User: The target is acyl-[acyl-carrier-protein]--UDP-N-acetylglucosamine O-acyltransferase from the spotted fever group: MKVYDSVKCNVVFGSAISNIQLGNLEEAEKNIQMMEDMFNQNLVDQTDIATIYYAKAKLFNIQGKNYEALRRIDDTINACIENGMKPQDLFLTGSYFIKLDVLNNLKKHQEALSLLE

The starting nanobody, numbered sequentially, is: QVQLVESGGGLVQAGASLRLSCAASGSIKDGYIIEHGWYRQAPGKQRELVAAIRSAGGSTNYADSVKGRFTISRDRAKNMVYLQMNSLKPEDTAVYYCNFDFRDNGKKKQSWGQGTQVTVSS

Folding the sequences together gives this model.
């Protein structure tokens, strides 16, 4: 029960992303719920909250749920920064690219241009 | 709602040690804890940070006036945060407050305890 396994956490995250890409959205939701359960039971590192929010944002994005995706990608970015990630970190950079896509879908082009600066 | 209760304060002589405890209860529905802290406020002075420990990674930060004497730690399983205070000085006399910085439903929030008095006599 108290065995922390970063490999298991990473595998579940990878499964969620793969299922999103394959359109297996119900299975992606199950992967994300498993990650949340591990987080809420203190079975993973606190930095894993960012990967959970990222997976949720990506799921909402593919579903066309743009406001929900925007909320969750903002949660991702905030968690990354508060976890000490630097602007050059690939995960944080990737999160900004998702935000750009979501803002463009929402026709918030001026706000999206602000992220590019 | 997160609730914080401090304990372990008291009256001691200079050079003594005290251990403050902070019990956290309640839950965050959608969010995470950013940082736990101990602050203190002496009469007529501003509240100041004494020690903090980040939830992610566990890095610590101490006021210069307490470095080497005070140690912040936490027991995540028990939802407890501690401040071990060694080599106490009269200048450490203050009300000590436990604090959480956290996010709840995307918004940054703070929770504070009621405070516990520490008095260090010469």

Where is the site?

Expert: It is mostly helical, covering target residues between E36 and Y53 and between R71 and N83. All structures and outcomes here are computed, with none measured experimentally.

User: Would I34N+G106L be predicted to mature affinity?

Expert: No, predicted affinity erodes sharply. The binder's I34, in CDR1, rests against target E82, while G106, in CDR3, skims target R71 and D75. The mutant has no reliable pose, and either mutation could be responsible.

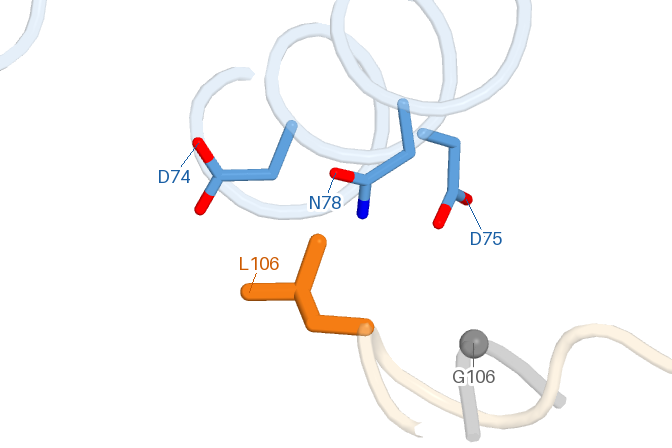
G106L overlaid on the earlier pose near target D74, D75 and N78, with the old residue gray, the new orange and the target blue. These views use one predicted model apiece and draw its polar contacts as dashes; some don't hold up in repeat predictions, and the text doesn't count them.

User: Is A56T predicted to bind more or less avidly than the starting design?

Expert: About equally, in the prediction. In CDR2, threonine keeps alanine's contact with target N83, hydrogen-bonds to it and reaches T47. These additions bring no clear gain, so the starting design stays.

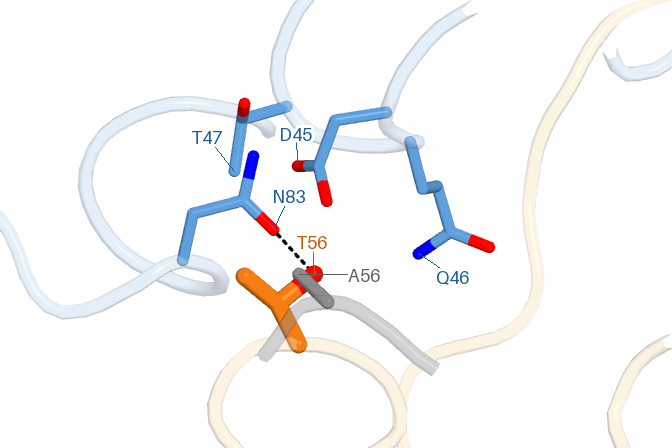
A56T beside target D45, Q46, T47 and N83.

User: What is the verdict on S55W+G106S?

Expert: Favourable: predicted binding rises, making this the best design so far. In CDR2, tryptophan lies against target Q46, which serine only grazed. The new hydroxyl at 106 hydrogen-bonds to target R71 and D75, and the binder's framework R76 gains a salt bridge to target D45. Either mutation, or both, may deserve credit.

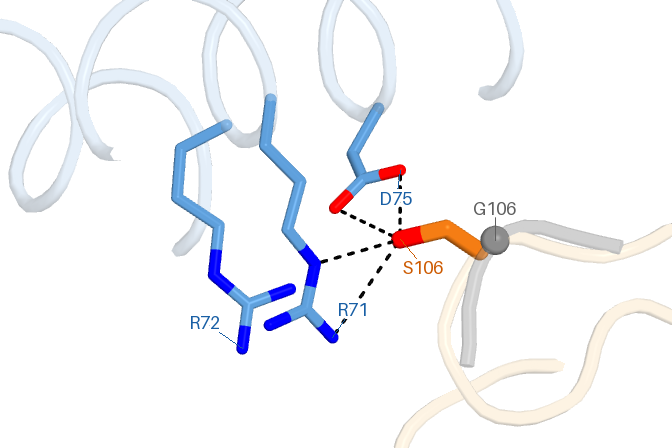
G106S beside target R71, R72 and D75.

User: What is the expected effect of I34A?

Expert: It is expected to diminish binding greatly, leaving no dependable pose. Alanine probably cannot fill the space isoleucine occupies against target E82, or support the loop as well.

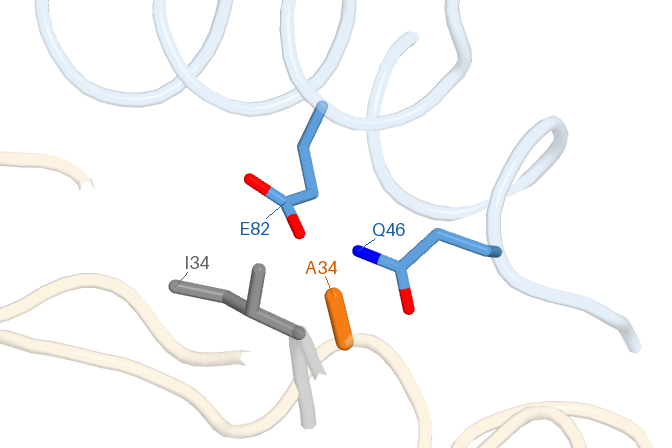
I34A overlaid near target Q46 and E82.

User: Is I34R+S106H likely to strengthen predicted binding?

Expert: No, it probably weakens it severely. Arginine could in principle pair with target E82, but no convincing complex emerges. The mutant gives up both isoleucine's packing and the small hydroxyl that bonds to target R71 and D75.

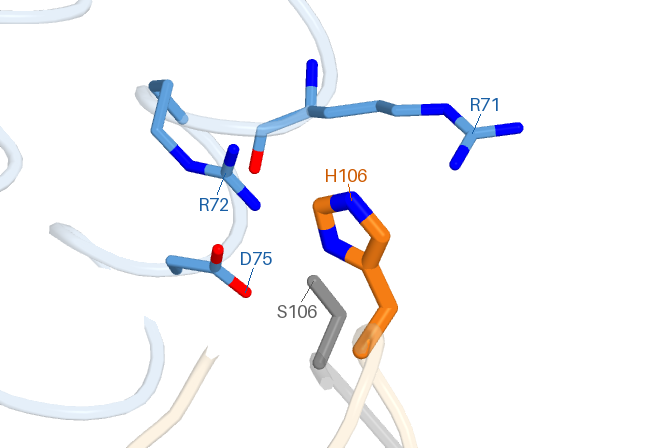
S106H overlaid near target R71, R72 and D75.

User: Would D30F be expected to mature affinity?

Expert: Yes, predicted affinity improves, and it is carried forward. This CDR1 aspartate formed salt bridges with target R71 and R72 and a hydrogen bond with Y53. Phenylalanine instead nestles against target F39, I49, I52 and Y53, and burying that hydrophobic patch apparently outweighs the lost charge pairs. The binder's S106 swaps its bond with target R71 for one with Y53, while its N105 lets go of R71 and its Y32 leaves Y53.

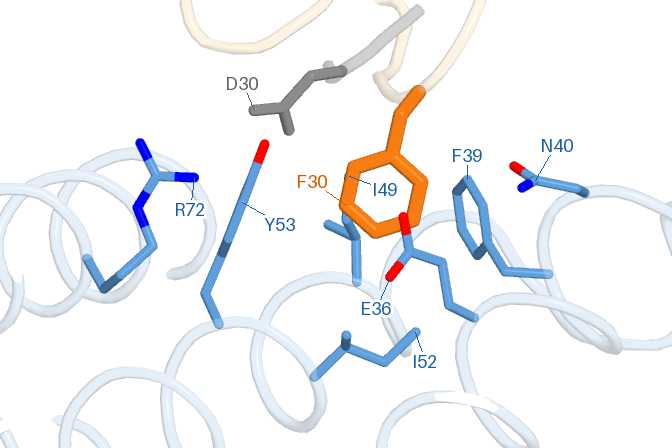
D30F among target F39, I49, I52, Y53 and R72.

User: Is G31M+W55Q+R103N predicted to bind more or less avidly than the best design so far?

Expert: Far less avidly, by prediction, with no trustworthy pose. The binder's G31 and W55 only brush the target at this stage, but R103, in CDR3, lies along target N78 and E82 and forms a salt bridge with E82. Losing that charge is a plausible cause, though methionine might also crowd the loop.

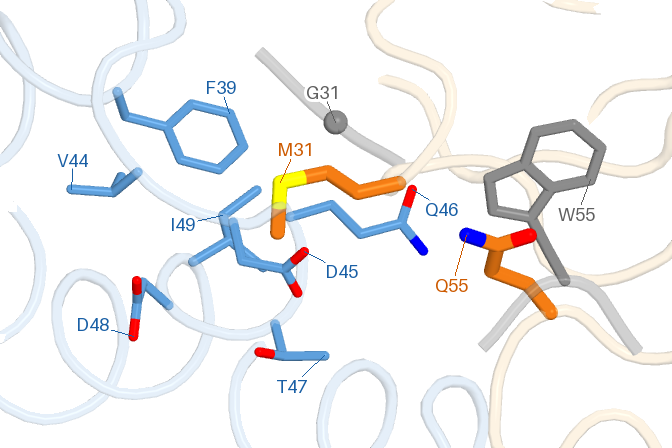
G31M and W55Q overlaid on the earlier pose near target F39, Q46 and I49.

User: How do you judge Y32Q+R54Y+R103Q?

Expert: Very unfavourable: modelled binding falls and placement is uncertain. In CDR1, Y32 sits against target Q46, I49, A79 and E82, hydrogen-bonding to E82 and the A79 backbone. Glutamines replace both that ring and the charge at 103, which probably matters more than changing R54, a CDR2 residue only grazing target E82.

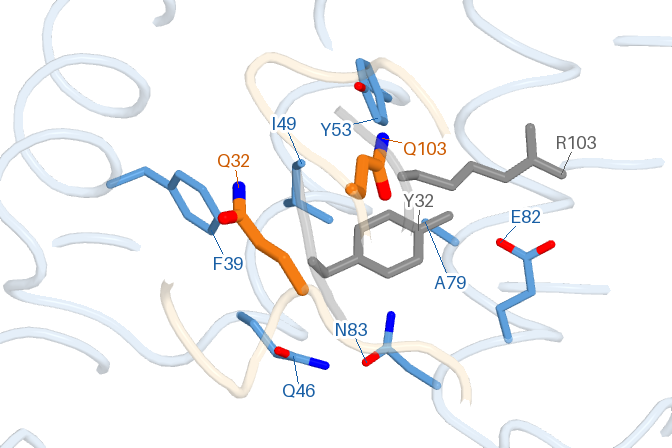
Y32Q and R103Q overlaid on the earlier pose near target I49, A79 and E82.

User: In short, what should K29S+Y32K+I34L do?

Expert: It is expected to cut binding heavily, and no clear pose is found. The binder's K29 hardly reaches target N40. The likelier costs are trading tyrosine's ring for a flexible, charged chain and reshaping the side chain at 34.

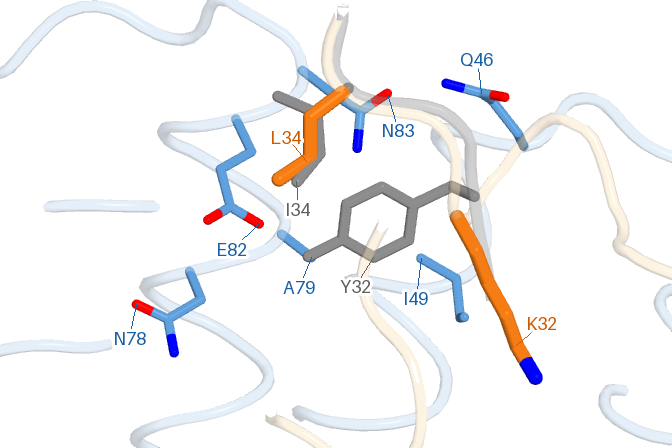
Y32K and I34L overlaid on the earlier pose near target Q46, I49 and E82.

User: Is Y32F+I34V+R54E likely to tighten predicted binding?

Expert: No, it is predicted to weaken it greatly, with no settled pose. Phenylalanine lacks tyrosine's hydrogen-bonding hydroxyl, valine is shorter than isoleucine, and glutamate puts negative charge near target E82. Their effects cannot be separated.

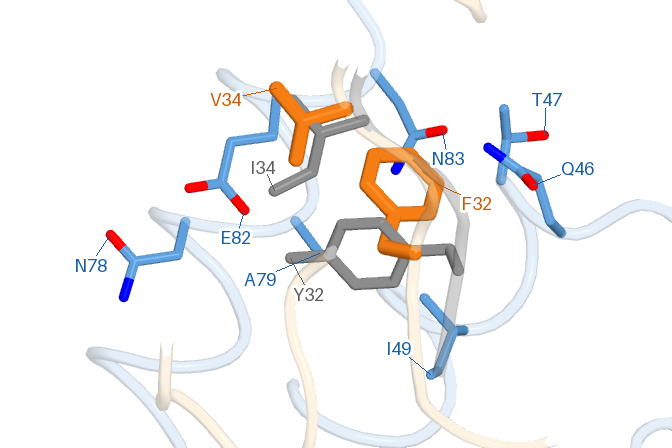
Y32F and I34V overlaid on the earlier pose near target I49, A79 and E82.

User: Is I33R+S106L expected to be an affinity-maturing change?

Expert: No, computed affinity drops steeply. Position 33, in CDR1, keeps its backbone hydrogen bond to target Q46. Leucine touches target Y53 and D75 but cannot hydrogen-bond to them as serine did. That may leave polar groups unsatisfied, though the arginine could also contribute.

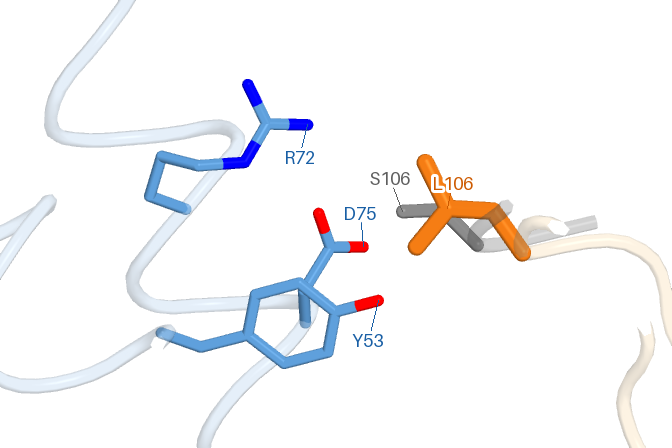
S106L beside target Y53, R72 and D75.

User: Is I33E+R54S expected to bind more or less avidly?

Expert: Much less avidly, according to the model, which cannot place it reliably. The binder's I33 bonds to target Q46 through its backbone and R54 contributes little, so the contacts do not explain the loss. Isoleucine may help shape CDR1.

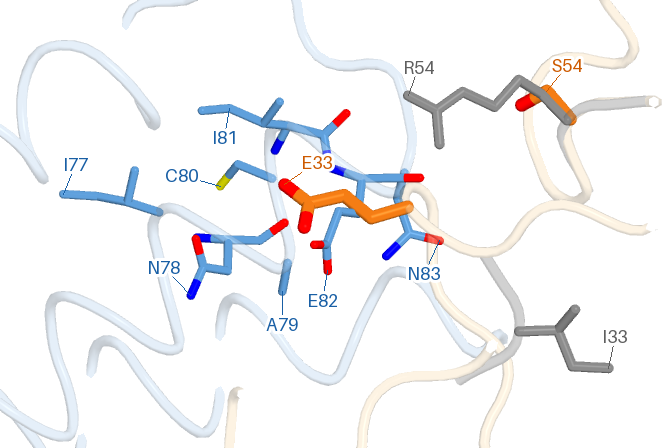
I33E and R54S overlaid on the earlier pose near target A79, E82 and N83.

User: What verdict does G31R+Y32D+I33V get?

Expert: Strongly unfavourable: predicted binding falls, without a credible pose. Arginine adds bulk where glycine skims target F39 and I49. Aspartate removes the ring at 32 and could repel target E82, while valine trims position 33.

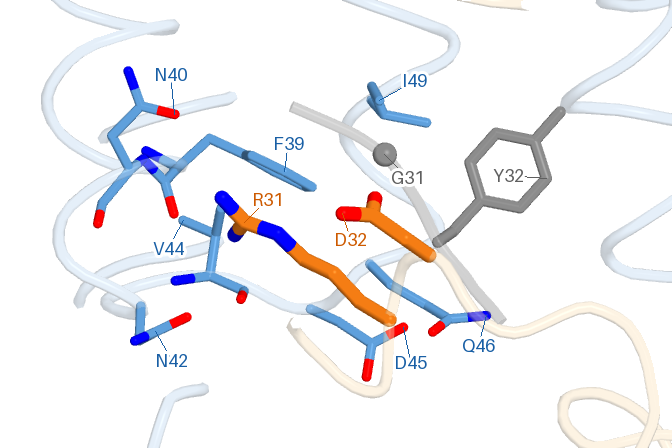
G31R and Y32D overlaid on the earlier pose near target F39, Q46 and I49.

User: What effect is expected from F30G+Y32W+R103S?

Expert: A large loss of binding is expected, and the pose is unresolved. Glycine abandons the target's hydrophobic patch, tryptophan is bulkier than tyrosine and lacks its hydroxyl, and serine cannot form the salt bridge to target E82.

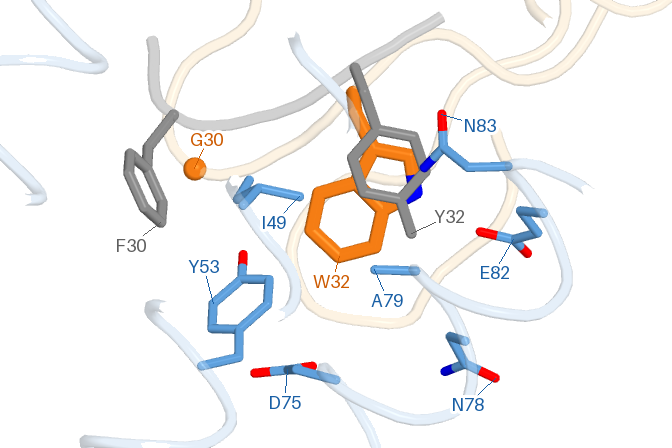
F30G and Y32W overlaid on the earlier pose near target I49, Y53, A79 and E82.

User: Is R103G likely to strengthen modelled binding?

Expert: No, it probably weakens it drastically, leaving no reliable pose. This mutation isolates position 103, suggesting that arginine's contact with target N78 and salt bridge with E82 are important. Glycine may also loosen CDR3.

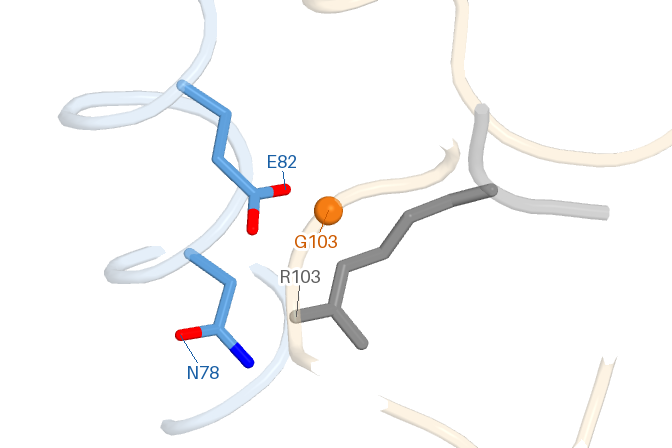
R103G overlaid on the earlier pose near target N78 and E82.

User: Would H36Q+R54T+A56T be predicted to mature affinity?

Expert: Yes, predicted affinity rises, and this becomes the best design so far. Position 36 makes no lasting target contact before or after, and 54 loses its faint touch on target E82. T56 lies against target T47 and N83 and hydrogen-bonds to Q46 and N83. Since A56T alone was neutral earlier, the gain may depend on the accompanying mutations or the changed background.

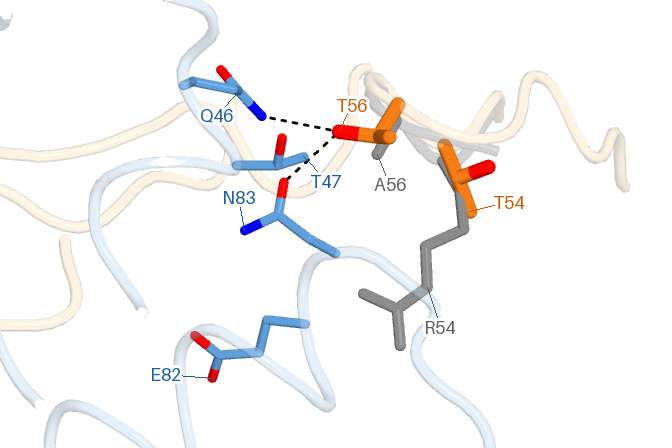
R54T and A56T beside target Q46, T47, E82 and N83.

User: Is F30D+W55S+T56A predicted to bind more or less avidly than that?

Expert: Far less avidly, in the prediction, and the pose shifts. Aspartate regains salt bridges with target R71 and R72 but leaves the hydrophobic patch. Serine hydrogen-bonds to target Q46, while alanine retains only contact with N83. The binder's Y32 loses its packing against target Q46 and E82, and I33 loses its backbone bond. This fits the earlier preference for F30, though the reversions act together.

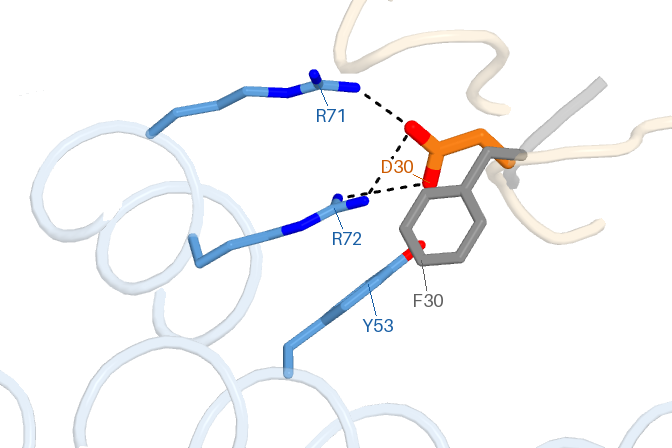
F30D near target Y53, R71 and R72, with the old binder overlaid on the new pose.

User: Which design is best overall?

Expert: The one carrying D30F+H36Q+R54T+S55W+A56T+G106S. It is predicted to bind far better than the start, with moderate confidence in its interface: QVQLVESGGGLVQAGASLRLSCAASGSIKFGYIIEQGWYRQAPGKQRELVAAITWTGGSTNYADSVKGRFTISRDRAKNMVYLQMNSLKPEDTAVYYCNFDFRDNSKKKQSWGQGTQVTVSS

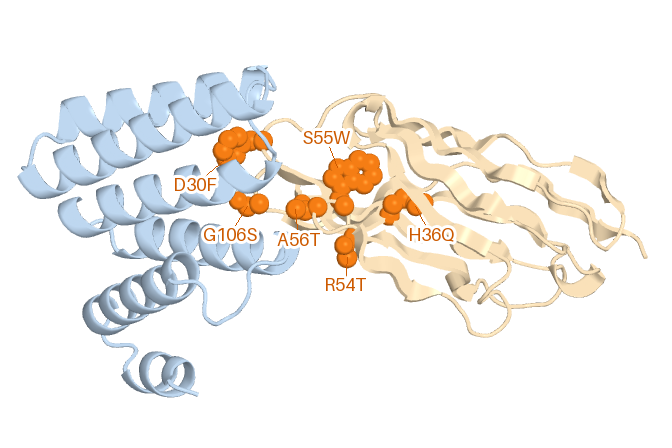
The final complex, with the target pale blue, the binder pale orange and mutated side chains as orange spheres.

User: What does this target want from a binder?

Expert: The predictions favour an aromatic ring at binder position 30 against target F39, I49, I52 and Y53. Around target E82, they favour isoleucine at 34 and arginine at 103, each supported by a single mutation, plus tyrosine at 32, which was only changed alongside other residues. Small hydroxyl side chains appear to suit the polar edges: T56 by target Q46 and N83, and S106 by Y53 and D75. The binder's I33 backbone bonds to target Q46, and its R76 pairs with D45.

They disfavour returning to aspartate at 30, shrinking 34 or removing the arginine at 103. Less certainly, they also argue against replacing Y32, putting charge at 33 or adding bulk at 31 or 106.